Shaping a minibinder against a staphylococcal cystatin-like fold lipoprotein

Let's begin with a phenylalanine. It sits in a loop of our target, a cystatin-like fold lipoprotein from Staphylococcus, and shares the binding site with a methionine, valines and a scattering of charged side chains. Facing it is a helical minibinder of 81 residues. All the structures and binding effects here are computed, and none has been tested by experiment.

Here is the target: MKKYYAFLLSLVLILGACGNKYDEEIDSVAKEVNKDISKNDEEFVRYNKDKANTYVYDDGNIIILNYKSMKDSDVDVYKLYKKNQTSGQYEYESGAAKKYMKNNEPDYKEENMK

And here is the starting binder: SPEEEETVRKILKRARKLARRIVRAAKKSGELYQKELNILMFFLSAIDDDELRLLRKAVRREVKDPDVKAVILSVINEVLA

Backbone model:
């Protein structure tokens, strides 16, 4: 009985080690993008990291979200968030996400979009 | 590139659909017009500038309805500004 408990506890610890270095930063960006969507009503899908591609660059200073942001659309979008060094908040930057990805290597990526 | 052309085609299809909604909304009320316009603005603001420039060229070439064309071009130019 006690030997099985030690084995089962070890298995649980392996399965429970699911965090990454950038979890807090990604959660902060998820909060920002989903706040922005709530202003523009029901046309937009909320970002969900389990159904999106998420890329972290420059030691967390740049995070790019790639997902299908509009309901009933075939268009995938790339949204770049840059950490404001003064406030510590992530701010949306338009226009250059794909270009940035082509020219930079991520520190971390999580590709869950189907 | 072929991939860029396909992406621009998909964006154009969505932008035309949203622009037709904006044109209809303008006939109903200023409040509904602004709501629908904000949706297109938010959508196109998530598109890279190089793709927006290709989209603008495609809109000038392919969109025939003058109201729909004017709406899409106005939003593209605002986002690029």
């Amino acid at each position: 009985m006690k030997k099985y408990y030690a084995f089962l506890l070890s298995l649980v610890l392996i399965l429970g080690a699911c965090g990454n270095k950038y979890d807090e930063e990604i959660d902060s960006v998820a909060k920002e993008v989903n706040k922005d969507i709530s202003k523009n009503d029901e046309e937009f899908v909320r970002y969900n990291k389990d159904k999106a591609n998420t890329y972290v660059y420059d030691d967390g200073n740049i995070i790019i979200l790639n997902y299908k942001s509009m309901k009933d659309s075939d268009v995938d979008v790339y949204k770049l968030y840059k950490k404001n060094q003064t406030s510590g908040q992530y701010e949306y930057e338009s226009g250059a996400a794909k270009k940035y990805m082509k020219n930079n290597e991520p520190d971390y990526k999580e590709e869950n979009m189907k | 590139s072929p991939e860029e052309e396909e992406t621009v085609r998909k964006i154009l299809k969505r932008a035309r659909k949203l622009a037709r909604r904006i044109v209809r909304a303008a006939k109903k009320s200023g409040e509904l017009y602004q709501k629908e316009l904000n949706i297109l603005m938010f959508f196109l603001s998530a598109i890279d500038d190089d793709e927006l420039r290709l989209l603008r060229k495609a809109v000038r070439r392919e969109v025939k309805d003058p109201d729909v064309k004017a709406v899409i071009l106005s939003v593209i130019n605002e986002v690029l500004a």

That phenylalanine is the target's F44, and the binder's second helix lies against it. The first helix runs along the target's loop from M70 to V75, while the turn into the third helix meets the target from G95 to K99. Every substitution is in the binder, and each variant is built on the best design so far and compared with it.

If the binder undergoes F42W/A46L, its complex with the target is predicted to form far less readily. In the second helix, F42 rests against the target's D36, I37, N40 and F44, and A46 against its V77 and K79. The variant cannot be placed reliably on the target. Both side chains grow, so crowding is plausible, but we can't say which is responsible.

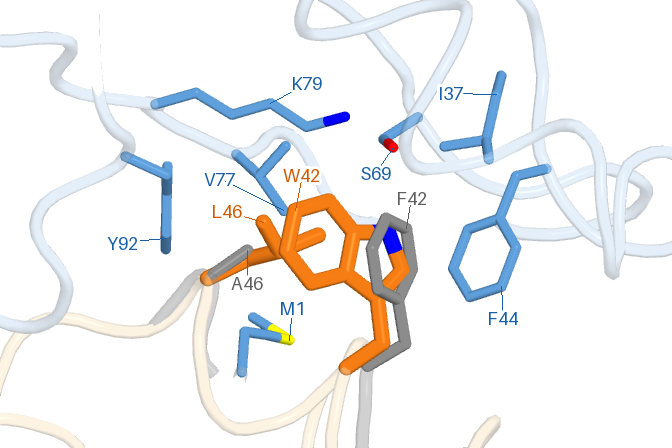
F42W/A46L, with old side chains in gray, new ones in orange, and target residues including I37, F44, V77 and K79 in blue. Dashes in these pictures mark polar contacts in a single prediction; the description keeps to bonds found in a majority of the models.

Next is D48A, and the computed verdict is a large loss. From the loop before the third helix, D48 hydrogen-bonds to the target's backbone at A97, K98 and K99. Aspartate suits the exposed backbone amides at the start of a helix, and alanine's methyl group cannot accept such bonds. That probably explains why no convincing bound arrangement emerges.

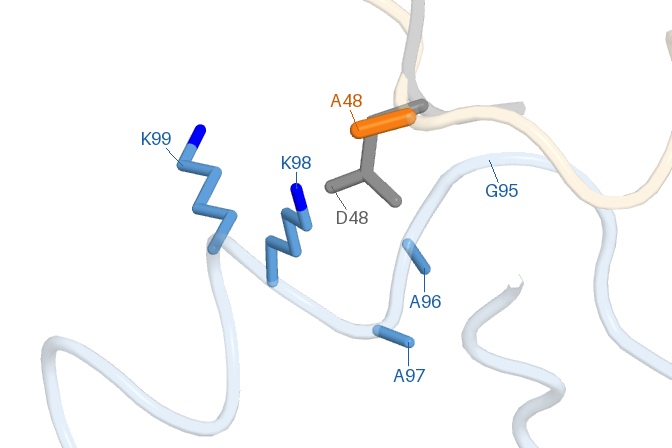
D48A beside the target's G95 through K99.

With I39V, the modelled binder appears to hold the target about as tightly. In the second helix, I39 touches the target's E43 and F44. Valine, smaller but still branched and nonpolar, keeps both and also meets the target's N40. With no advantage to show, we stay with isoleucine.

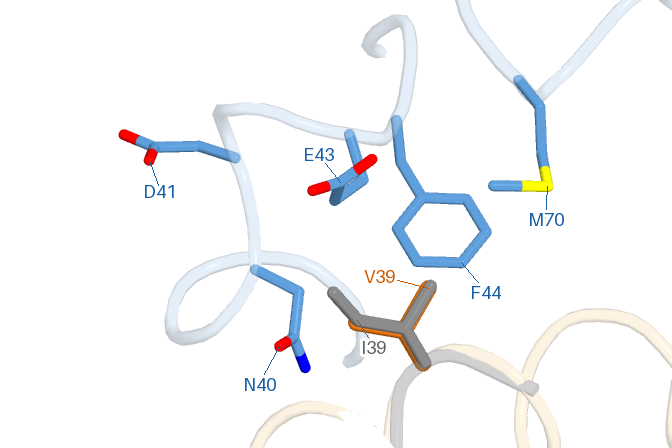
I39V near the target's N40, D41, E43 and F44.

For binding to the target, K10E/E51D is predicted to be very harmful. K10, in the first helix, lies against the target's D74, and E51, in the third, forms a salt bridge with its K98. The variant gives no trustworthy complex to inspect. A new negative charge beside D74 could be repelled, though this pair alone cannot separate the substitutions.

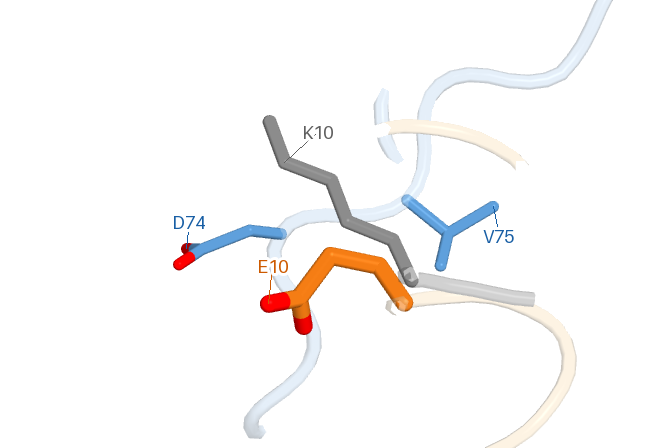
K10E beside the target's D74 and V75.

According to the prediction, F43Y makes the binder far worse at holding the target. F43, in the second helix, nestles against the target's M70 and V75, and with tyrosine the binder finds no dependable placement. Presumably this nonpolar spot offers the added hydroxyl too little room or no partner.

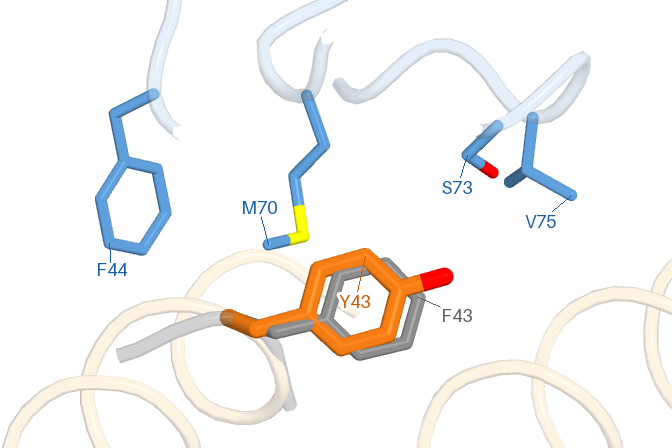
F43Y among the target's F44, M70, S73 and V75.

Swapping in R14M is expected to leave an about equally good binder. From the first helix, R14 lies along the target's M70, D72 and S73 and hydrogen-bonds to the backbone of D72. Methionine keeps the packing without the bond, suggesting that the positive charge is dispensable. The starting binder is still the best design so far.

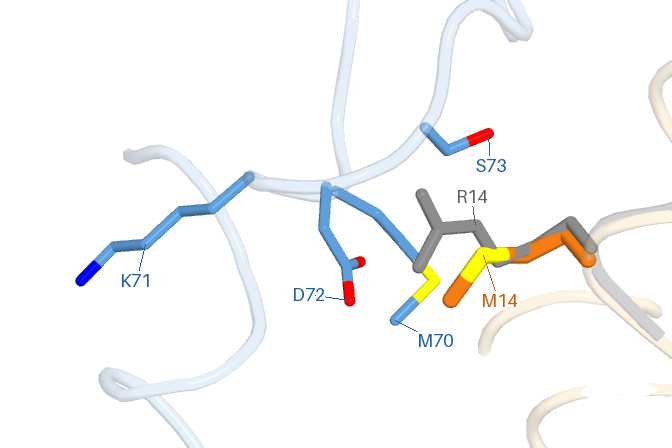
R14M along the target's M70 through S73.

If the binder undergoes E51D alone, the complex is predicted to form more readily. The shorter acid keeps the salt bridge to the target's K98, and contacts shift elsewhere. The binder's F43 gains the target's F44 and S69, and I39 trades the target's E43 for D41, while D48 loses touch with the target's A96 and its bond to the K99 backbone. Perhaps the shorter link lets the second helix settle better. We carry E51D forward, and K10E becomes the likely culprit in the earlier pair.

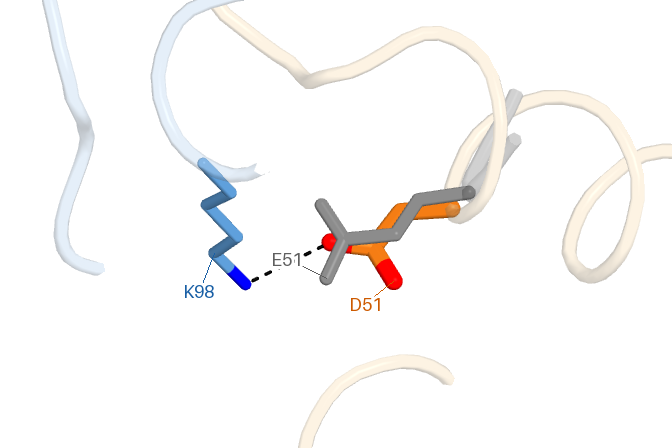
E51D beside the target's K98.

Now take I39T, where the computed verdict is a large loss. Threonine still touches the target's F44 but gives up its D41. Nearby, the binder's F42 and F43 lose the target's N40 and S69, respectively. Valine has nearly the same shape and is tolerated in the starting binder, so polarity seems a likelier problem than size.

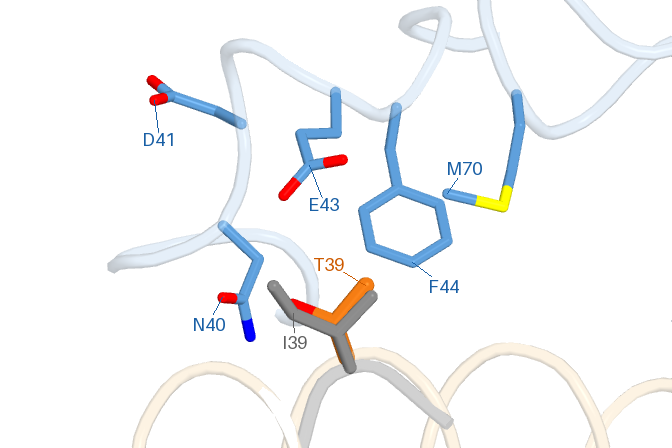
I39T near the target's N40, D41, E43 and F44.

With E36N, the modelled binder appears to bind more tightly. Neither residue at this second-helix position makes a lasting contact with the target, so the contacts don't explain the gain. E36N joins E51D in the best design so far.

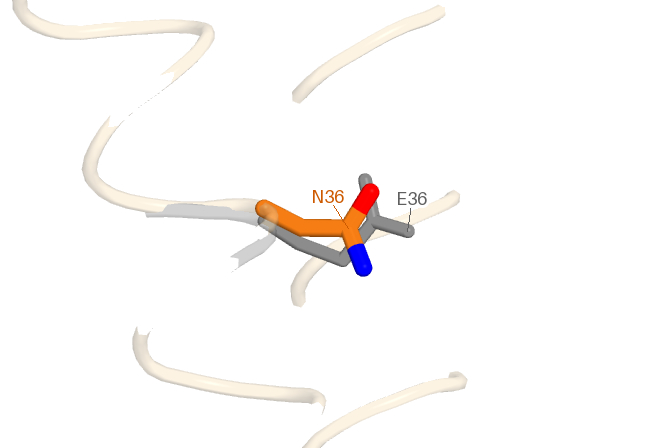
E36N, with no target residue close enough to be drawn.

For binding to the target, R14Q/D49N is predicted to be beneficial. Q14 stays against the target's M70 and S73 and hydrogen-bonds to D72, where arginine bonded to the backbone. In the third helix, N49 keeps aspartate's packing and backbone-to-backbone bond with the target's G95. Each substitution replaces a charge with a neutral amide, and either could be responsible. We keep both.

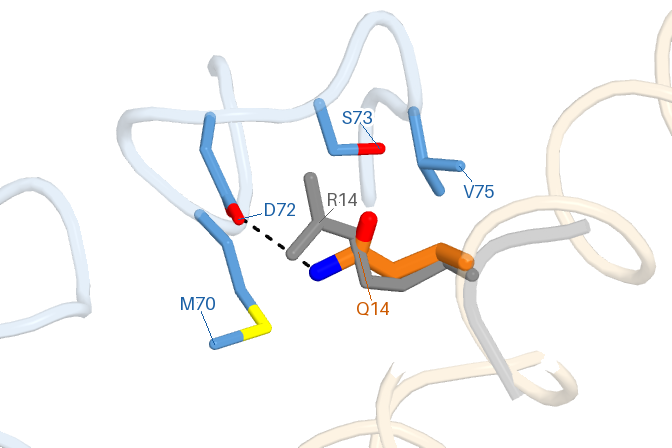
R14Q beside the target's M70, D72, S73 and V75.

According to the prediction, T7R makes the binder worse at holding the target. T7, in the first helix, only grazes the target's K98. Arginine brings a positive charge close to that lysine, and the binder's D48 loses contact with the target's G95. Repulsion is the natural reading, and threonine stays.

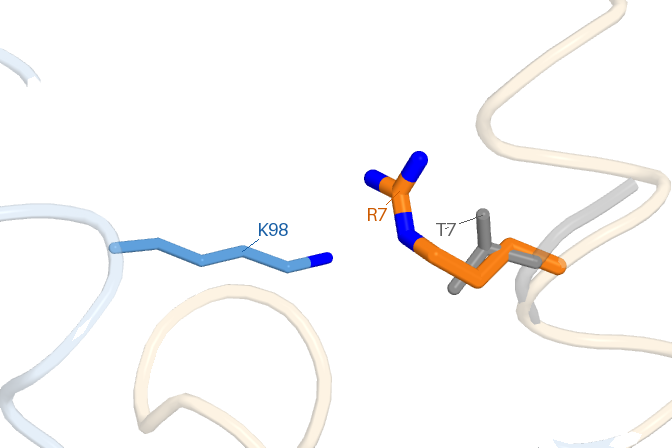
T7R near the target's K98.

Swapping in K10L/F42Q is expected to leave the binder about as good as before. L10 touches the target's D74, as lysine does. Q42 keeps against the target's I37 and F44 and hydrogen-bonds to its N40 and the backbone of its D36, while the binder's I39 shifts from the target's D41 to E43. The new bonds may compensate for the lost ring, but neither substitution is carried forward.

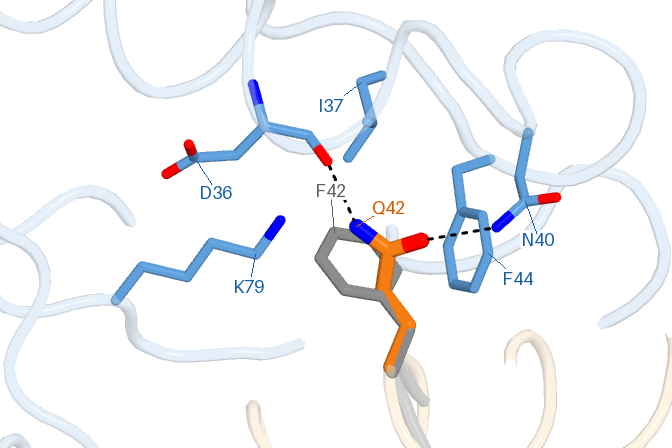
F42Q among the target's D36, I37, N40 and F44.

If the binder undergoes L18Y/F42D, the complex is predicted to form far less readily. In the first helix, Y18 retains leucine's contact with the target's M70. D42 bonds to the target's N40 and touches F44, but no longer reaches D36 or I37. The binder's Q14 exchanges the target's M70 and D72 for a bond to S73, F43 loses the target's F44, and I39 picks up its E43. A short acid may fit poorly near the target's acidic D36, although the tyrosine could share the blame.

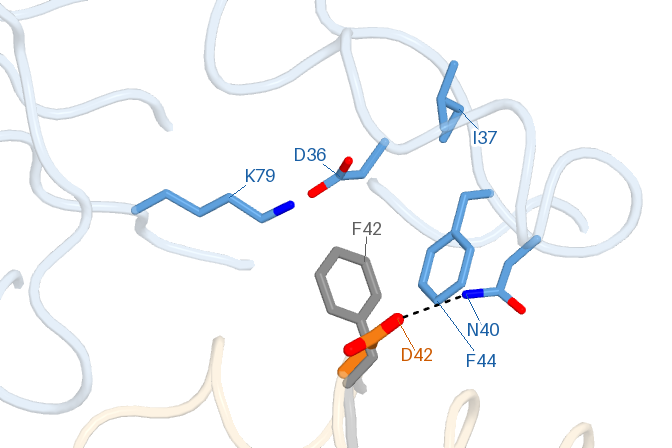
F42D among the target's D36, I37, N40 and F44.

For F43M, the computed verdict is a large loss. Phenylalanine spans the target's F44, S69, M70 and V75, whereas methionine reaches only M70, and the binder's Q14 loses its bond to the target's D72. Taken with the tyrosine result, this suggests that the spot needs a flat, wholly nonpolar ring.

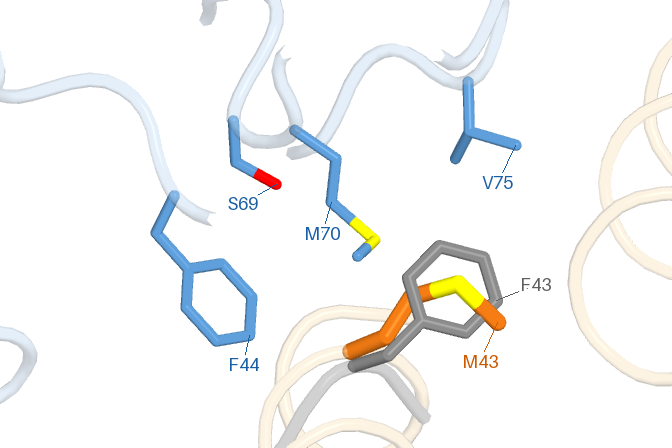
F43M among the target's F44, S69, M70 and V75.

With Q14H/F42W, the modelled binder appears to bind far less tightly. H14 lies against the target's M70, D72 and S73 without glutamine's hydrogen bond. W42 keeps the target's D36 and F44 but loses I37 and N40. The binder's F43 also parts from the target's F44, and I39 moves from its D41 to E43. Both variants containing W42 fare badly, which hints at excess bulk, but neither tests it alone.

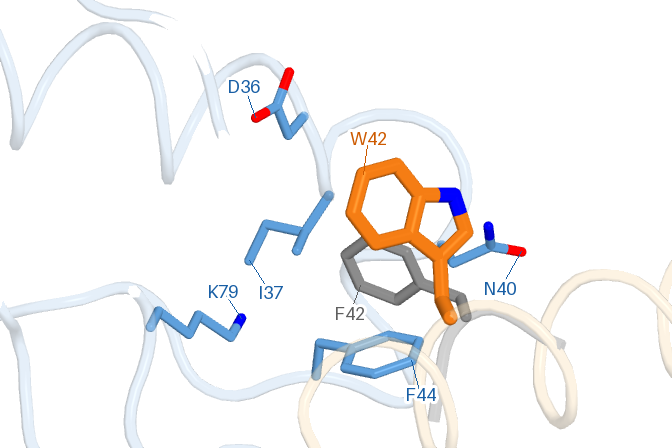
F42W among the target's D36, I37, N40 and F44.

Swapping in N49Y is expected to leave an about equally good binder. Tyrosine preserves the packing and backbone bond with the target's G95, and adds packing and hydrogen bonds with its S94. Extra contacts need not help, perhaps because exposed polar groups are already satisfied by water. Asparagine stays.

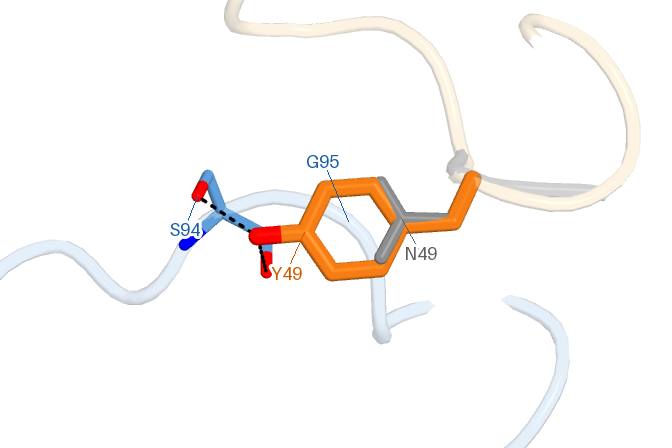
N49Y beside the target's S94 and G95.

The best design overall, then, carries R14Q/E36N/D49N/E51D, and is predicted to bind far better than the starting binder.

Here is its sequence: SPEEEETVRKILKQARKLARRIVRAAKKSGELYQKNLNILMFFLSAIDNDDLRLLRKAVRREVKDPDVKAVILSVINEVLA

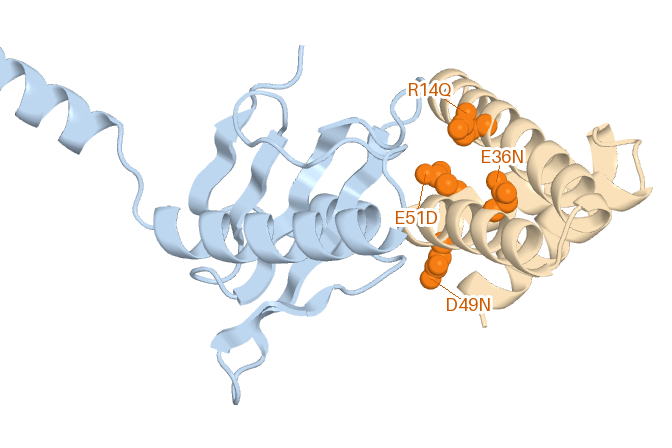
The whole final complex, with the target in pale blue, the binder in pale orange and the side chains of R14Q/E36N/D49N/E51D as orange spheres.

So what does this target want? At the center, the predictions favor a second helix that presents nonpolar side chains to the target's F44, M70 and V75, with phenylalanine at binder position 43 and isoleucine or valine at 39. Phenylalanine suits position 42, though a hydrogen-bonding glutamine is tolerated alongside K10L. Around the target's K98, they favor aspartate at binder position 48 to engage the backbone, and aspartate over glutamate at 51 for the salt bridge. Binder positions 14 and 49 are more permissive, with neutral amides favored as a pair, and asparagine is preferred to glutamate at 36 for reasons the contacts don't reveal.

The same predictions argue against tyrosine or methionine at binder position 43, a polar threonine at 39, and stripping the acid from 48. Less certainly, they warn against tryptophan or aspartate at 42. And they favor keeping like charges apart, with no arginine beside the target's K98 and probably no acid beside its D74.